Fitting a helical minibinder to a Deinococcus sulfocyanin-like protein

How can two stiff helices grip a surface made mostly of loops, where oily leucine and methionine side chains lie among amides, a lysine and polar backbone groups? Covering nonpolar atoms is generally favourable, but polar groups that lose their water need new partners. This is the problem posed by a site on the Sulfocyanin-like C-terminal domain-containing protein from Deinococcus.

The target sequence: MNKTANMLILLTAVGLGTGAAHVNHPPTSHAPLLRSDAAKKTASLSLVAGSNQSNAGLNFNGKHGGQSTLTVPLGWTVELHYRNAGTMPHSVVVVEAPSKGMAQKLPLKFSEASAAFTGAHSKNVTGGVGRTVPTEMVSFTANKAGDYLIACGVTGHALGGQYLKLHVNAQARVATLTEAPVTKL

The starting binder, 71 residues long: SEEYIKEIKAAIADDEEQLKNLGELIDKYEGKKANGTITTIEDGYLNILKRIYAETKQDYIDAKALLAAVQ

Modelled complex:
Amino acid sequence: MNKTANMLILLTAVGLGTGAAHVNHPPTSHAPLLRSDAAKKTASLSLVAGSNQSNAGLNFNGKHGGQSTLTVPLGWTVELHYRNAGTMPHSVVVVEAPSKGMAQKLPLKFSEASAAFTGAHSKNVTGGVGRTVPTEMVSFTANKAGDYLIACGVTGHALGGQYLKLHVNAQARVATLTEAPVTKL
Amino acid sequence: SEEYIKEIKAAIADDEEQLKNLGELIDKYEGKKANGTITTIEDGYLNILKRIYAETKQDYIDAKALLAAVQ
């Protein structure tokens, strides 16, 4: 009757310091701007107005003029983690994209009533809010397929290029953020 | 067609309104520049506004020429 000594590895291998479990958090490491969670049907975007001086500060995440496109599946929750890092007042509102045609101009400003989805706006859309340290979460259900803008509602800012494109796609299964090269104007 | 002409006239009216509104906004920042209160960021924004104004004025000119050609 051989009792196999079950060498119960009381040596719980503490992986710390063995080179296999070392966690390194670089000082500049950030989560991607977009997190897509298909299980929760949620797209979460980090959205920083005036993140640098590109386009006279009229940017989101340093992009302007629709250089960024957020594509989300129809019916998903969209969370915009918004803050203003710039020196000018800014806001965010999600609006219907302008129709194509001869009368195709962005309006000079937007209000909360301009929002294409319920609650799809920050506080003080037209007047804006100055530099903010904490983020404001703007959340909405993308329940209408089509083309939209995530825009600043402050007078002249969207017309000056402060917007991203939002595409709500009935065929998409994940959220994506795509970017064009920076265009010199 | 009548619908096409209506669209051109609407574009002209939209351009006229935008030129008026852009002009007022430009005057605001030109005033800040003249009295020395304009910031570097605001001066850059003023230049953006002037470029948009010039583009909108050209669109207005083109739309008026198109209307004349199809009437």
């Amino acid at each position: 009757m051989n009792k196999t000594a079950n060498m119960l590895i009381l040596l719980t291998a503490v992986g710390l310091g063995t080179g296999a479990a070392h966690v390194n958090h670089p000082p500049t490491s950030h989560a991607p701007l977009l997190r897509s969670d298909a299980a929760k049907k949620t797209a979460s975007l980090s959205l920083v107005a005036g993140s640098n001086q590109s386009n006279a500060g009229l940017n989101f995440n340093g992009k302007h003029g629709g250089q960024s496109t957020l594509t989300v599946p129809l019916g998903w929750t969209v969370e915009l983690h918004y803050r203003n890092a710039g020196t000018m007042p800014h806001s965010v509102v999600v609006v219907e994209a302008p129709s194509k045609g001869m009368a195709q101009k962005l309006p000079l400003k937007f209000s909360e009533a301009s929002a294409a989805f319920t609650g799809a706006h920050s506080k003080n859309v037209t007047g804006g809010v100055g530099r903010t340290v904490p983020t404001e979460m703007v959340s909405f259900t993308a329940n209408k397929a089509g083309d939209y803008l995530i825009a600043c509602g402050v007078t002249g800012h969207a017309l000056g290029g402060q917007y991203l494109k939002l595409h709500v796609n009935a065929q998409a299964r994940v959220a994506t953020l795509t970017e064009a090269p920076v265009t010199k104007l | 067609s009548e619908e096409y002409i209506k669209e051109i006239k609407a574009a002209i009216a939209d351009d006229e309104e935008q030129l008026k509104n852009l002009g007022e906004l430009i005057d605001k920042y030109e005033g800040k520049k003249a009295n020395g209160t304009i910031t570097t960021i605001e001066d850059g924004y003023l230049n953006i506004l002037k470029r948009i104004y010039a583009e909108t004025k050209q669109d207005y000119i083109d739309a008026k020429a198109l209307l004349a050609a199809v009437q």

All structures and binding effects described here are computational predictions, not laboratory measurements. Each variant carries substitutions in the binder and is compared with the incumbent, the best design so far, from which it is made.

1. Would D to W at position 15, G to Y at position 44 and I to T at position 52 together compromise the binder's hold? Yes, the predicted hold is far weaker. On the first helix, W15 lies against the target's L108 and T155, whereas D15 only grazed its K105. On the second, Y44 finds no lasting partner and T52 gives up the target's L159. The binder shifts, losing contacts from its Y4, Q18 and L25, and no single substitution can be blamed.

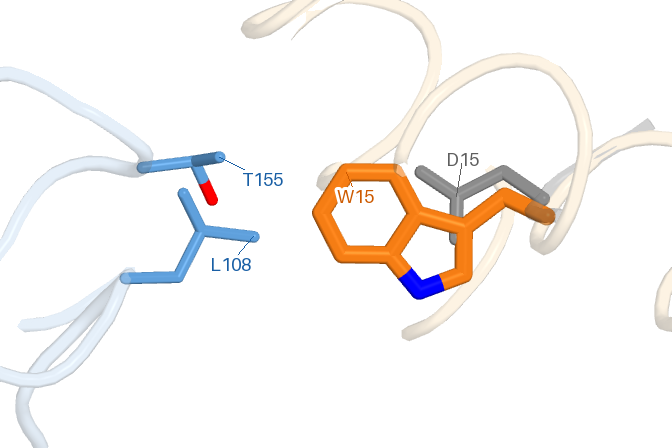
D to W at position 15 near target L108 and T155, with the old binder laid onto the new pose, the old side chain gray, the new one orange and target residues blue. Here and below, any dashes link polar atoms that lie close in one sampled model; the text goes by what most predictions agree on, which may be fewer bonds.

2. Is L to K at position 66 a neutral change for binding? Yes, it is predicted to be about neutral. L66, late in the second helix, has no stable contact with the target, and the lysine only brushes the target's M102. This position seems peripheral enough to tolerate a charge.

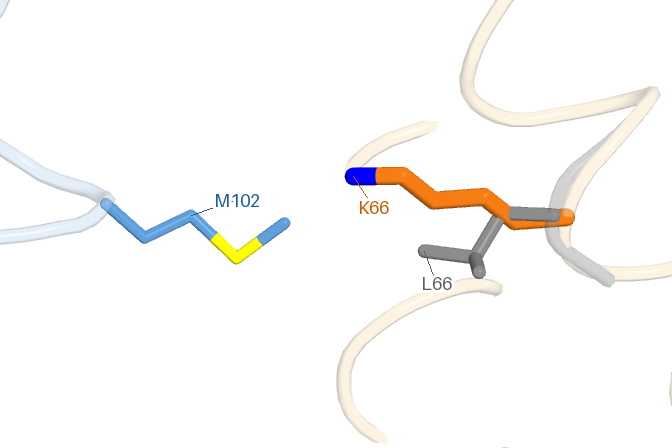
L to K at position 66 near target M102, with the old binder overlaid on the new pose.

3. Will I to T at position 52, on its own, let the binder engage the target more strongly? No, the modelled engagement is weaker. I52 rests on the target's L159, which the smaller, more polar threonine hardly reaches, and the binder's Y4 also leaves the target's M102. The likely cost is poorer hydrophobic cover for L159.

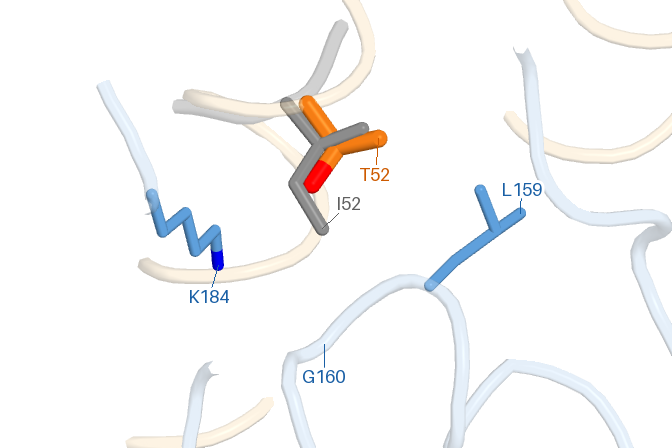
I to T at position 52, with target L159, G160 and K184.

4. Does I to M at position 48 cost us anything in binding? Yes, binding is predicted to fall. From the second helix, I48 meets the target's N55, while methionine reaches its L58 and G160 as well. The wider contact does not explain the loss, though ordering a flexible side chain may carry a price.

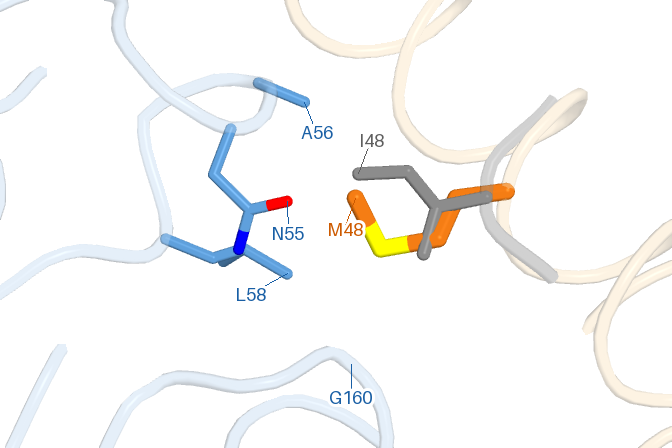
I to M at position 48, with target N55, A56, L58 and G160.

5. Does Y to S at position 45 favour binding or disfavour it? The prediction strongly disfavours it. Y45, on the second helix, sets its ring against the target's L58, M88 and H157 and hydrogen-bonds to the backbone of its T155. With serine, the binder cannot be placed reliably, which suggests that this pose depends on a large side chain here.

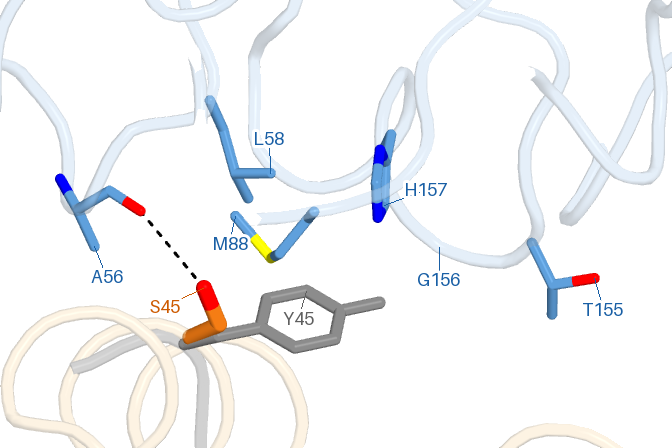
Y to S at position 45, with target residues including L58, M88, T155 and H157.

6. Would D to T at position 14, D to E at position 15 and I to Y at position 52 loosen the binder's grip? Yes, the expected loss is large, and no dependable pose emerges. The two aspartates had little or no contact with the target, whereas I52 covered its L159. Tyrosine may be too bulky there, but that substitution is not tested alone.

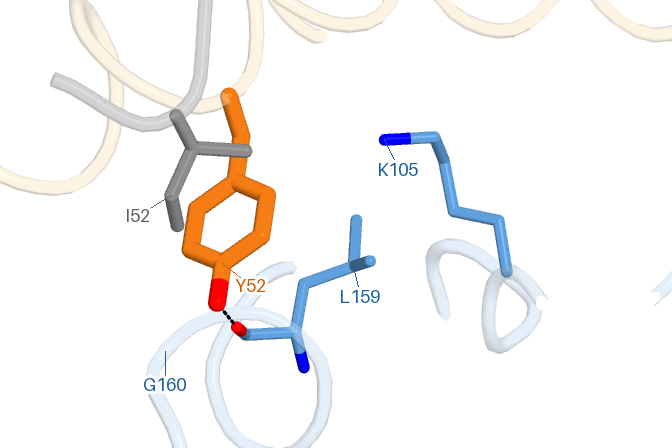
I to Y at position 52, with target K105, L159 and G160.

7. Is the combination of A to V at position 11, Y to M at position 45 and I to N at position 48 neutral? Yes, computed binding is about the same. The binder, however, sits differently. A11 skimmed the target's M102, but V11 meets its L108 and T155, while M45 and N48 hold no lasting contacts. The tie therefore says little about what suits the original pose.

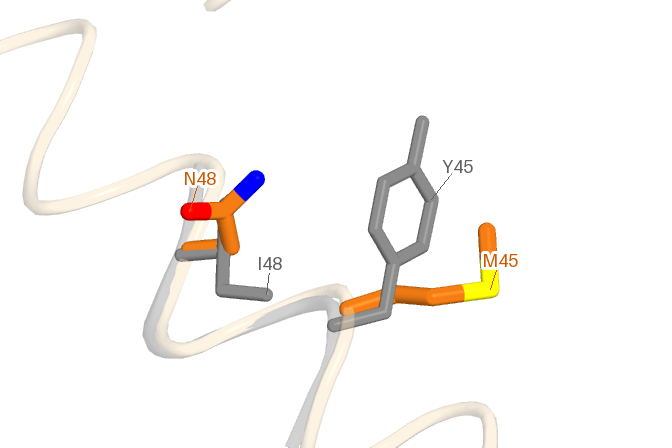
Y to M at position 45 and I to N at position 48, with the old binder overlaid on the new pose and no target residue close enough to draw.

8. Will A to L at position 11 make the binder engage more strongly? No, it is predicted to engage about as strongly. Like alanine, this first-helix leucine stays at the fringe, just touching the target's M102 and now A103. The binder's D15 gains a salt bridge to target K105, while its Q18 loses a hydrogen bond to the backbone of target L106 and its L25 leaves target T155. These changes may roughly cancel.

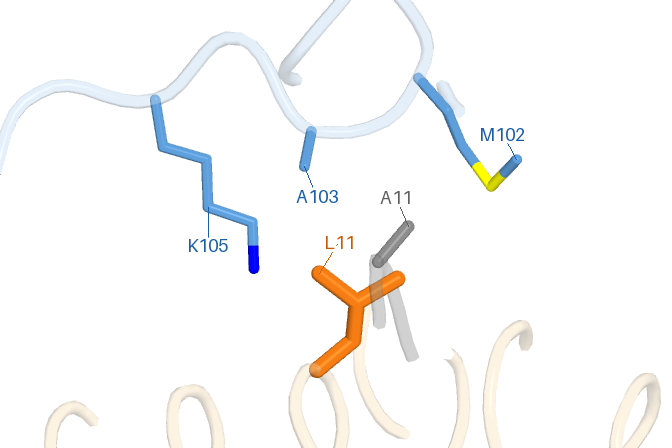
A to L at position 11, with target M102, A103 and K105.

9. Do N to Y at position 21, L to S at position 25 and Y to A at position 45 cost us any binding? Yes, much of the predicted binding is lost, and the pose becomes uncertain. N21 and L25 had leaned on the target's L108 and T155, respectively. Removing the ring at position 45 could be explanation enough, given variant 5, but the other substitutions may contribute.

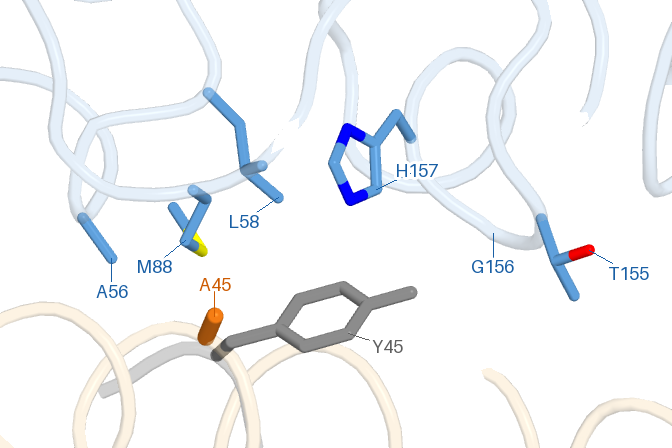
Y to A at position 45, with target residues including L58, M88 and H157.

10. Does N to V at position 21 favour binding or disfavour it? It greatly favours predicted binding, and this variant replaces the start as the incumbent. Both side chains touch the target's L108 from the first helix, but valine offers hydrocarbon in place of a polar amide, probably a better match for leucine. The binder's Q18 now meets L108 too, although its L25 parts from target T155.

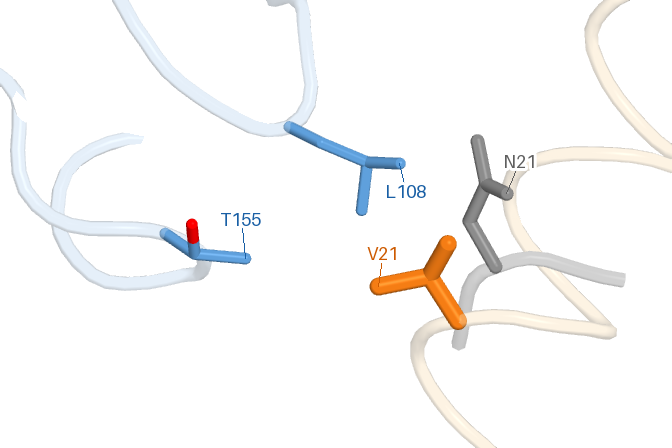
N to V at position 21, with target L108 and T155.

11. Would I to T at position 48 compromise the binder's hold? Yes, the modelled hold weakens sharply. Isoleucine sat against the target's N55, whereas threonine only grazes its L58 and G160, and the binder's I41 slips off target A56. Taken with the methionine result, this suggests that both nonpolar bulk and shape matter here in this pose.

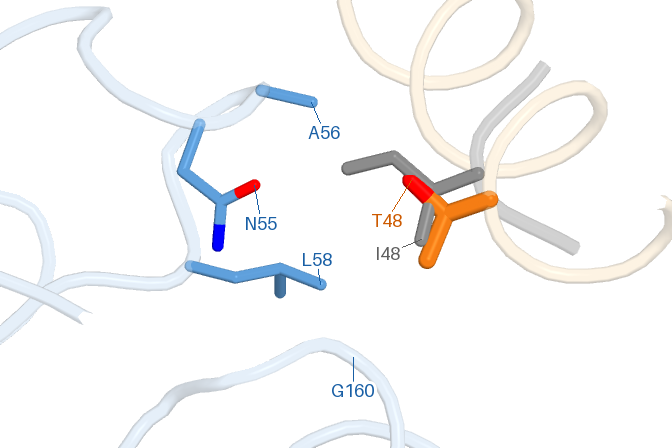
I to T at position 48, with target N55, A56, L58 and G160.

12. Is I to L at position 52 neutral as far as binding goes? No, it is predicted to be beneficial, and L52 joins V21 in the incumbent. Either isomer contacts the target's L159, and with leucine the binder's L22 settles back against that residue. Moving the branch one carbon outward plausibly improves the fit while keeping the same size and oiliness.

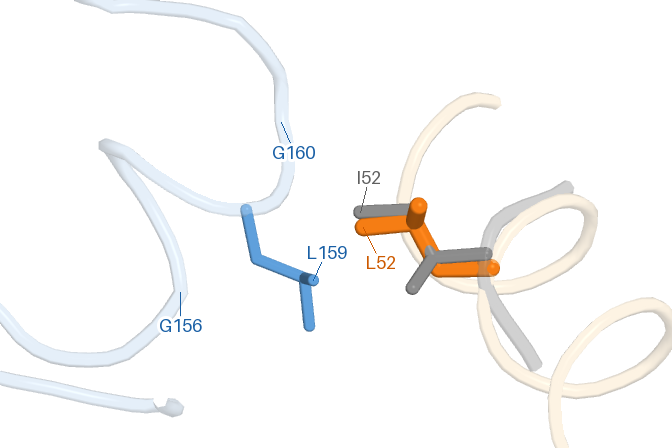
I to L at position 52, with target G156, L159 and G160.

13. Will V to H at position 21 let the binder engage more strongly? No, it is expected to engage far less strongly. Histidine still touches the target's L108, but the binder's Q18 no longer does. A new salt bridge from binder D15 to target K105 and a contact from binder L66 to target M102 do not make up the difference. As with asparagine, a polar side chain seems a poor partner for L108.

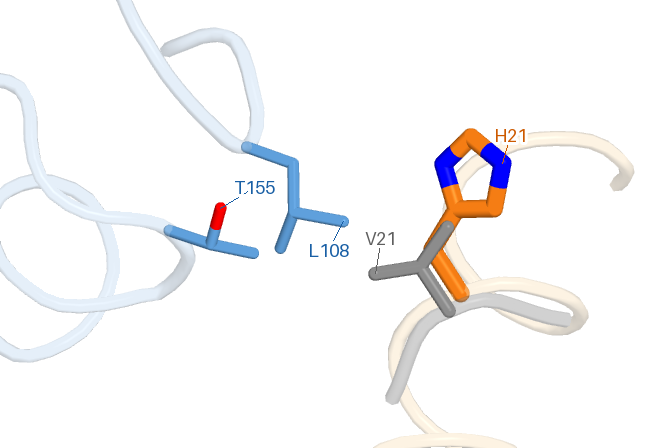
V to H at position 21, with target L108 and T155.

14. Do Q to L at position 18, L to H at position 22 and I to Y at position 41 cost us anything? Yes, the computed loss of binding is large, with no trustworthy pose. Leucine cannot make glutamine's side-chain hydrogen bond to the backbone of target L106. Histidine brings polarity where L22 met target L159, and tyrosine adds bulk where I41 fitted against target Q53, A56 and M88. Any of these could be responsible.

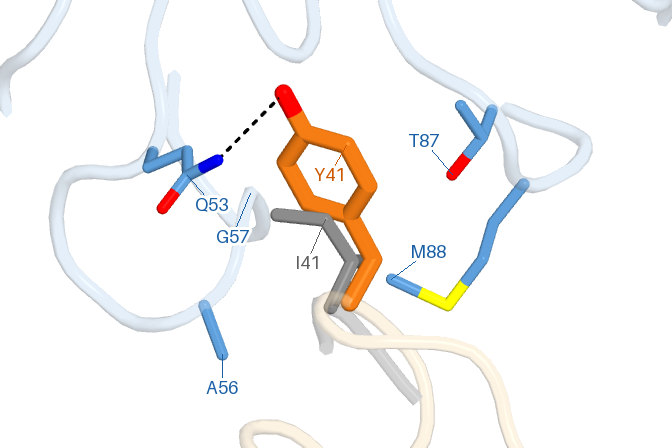
I to Y at position 41, with target residues including Q53, A56 and M88.

15. Do Y to L at position 4, Q to K at position 18 and Y to F at position 45 favour binding or disfavour it? They are predicted to favour it, and all three enter the incumbent. Position 4 has no stable contact before or after. K18 keeps the hydrogen bond to the target's L106 backbone and the contact with its L108, and also lies along its P107 and L159. F45 retains the target's L58, M88 and H157 without the hydroxyl that bonded to T155. Binder D15 gains a salt bridge to target K105, while binder L22 leaves L159. The hydroxyl appears dispensable in this setting, but the gain cannot be assigned to one substitution.

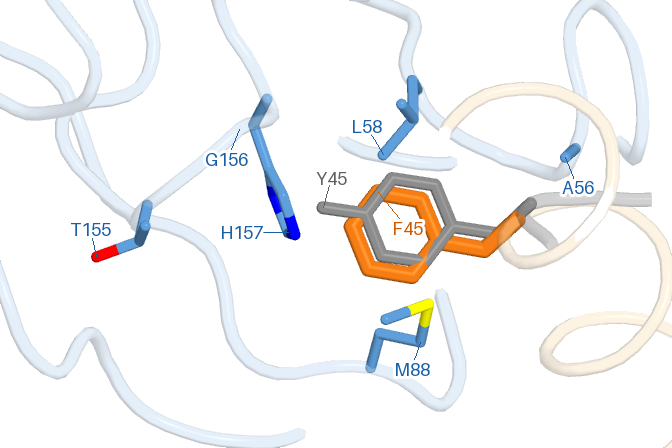
Y to F at position 45, with target residues including L58, M88, T155 and H157.

The best design overall is variant 15, which differs from the start by L4, K18, V21, F45 and L52. It is predicted to bind far better than the start, and its interface is modelled with confidence.

Its sequence: SEELIKEIKAAIADDEEKLKVLGELIDKYEGKKANGTITTIEDGFLNILKRLYAETKQDYIDAKALLAAVQ

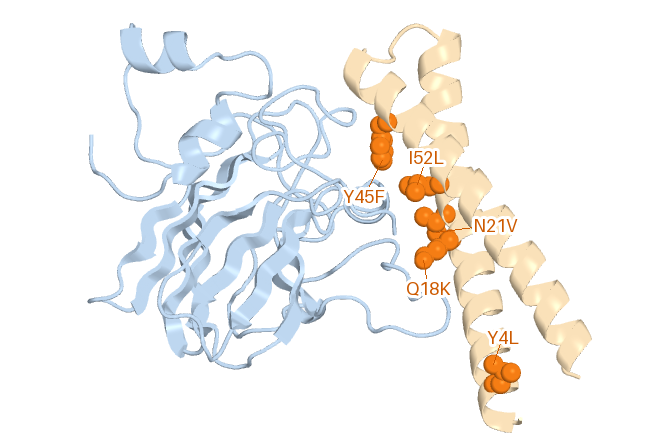
The whole final complex, with the target pale blue, the binder pale orange and side chains that differ from the start as orange spheres.

What, then, does this target want? The predictions favour well-fitted nonpolar side chains against its leucines: valine at binder position 21 for L108, and leucine at position 52 for L159. These have the clearest support, since each improves predicted binding as a single substitution. Along the second helix, they also favour an aromatic ring at position 45 against target L58, M88 and H157, and isoleucine at position 48 against target N55 and L58.

Other features of the best model are not tested singly. Binder I41 covers target Q53, A56 and M88, and binder L22 rests on target L108. A long hydrogen-bond donor at position 18 reaches the target's L106 backbone, and the binder's acidic D15 and D59 pair with target K105.

In this pose, the predictions argue against polar side chains at positions 21, 48 and 52, methionine at 48, and a small residue at 45. Extra contacts alone are no sign of better predicted binding, which appears to depend more on matching shape and chemistry.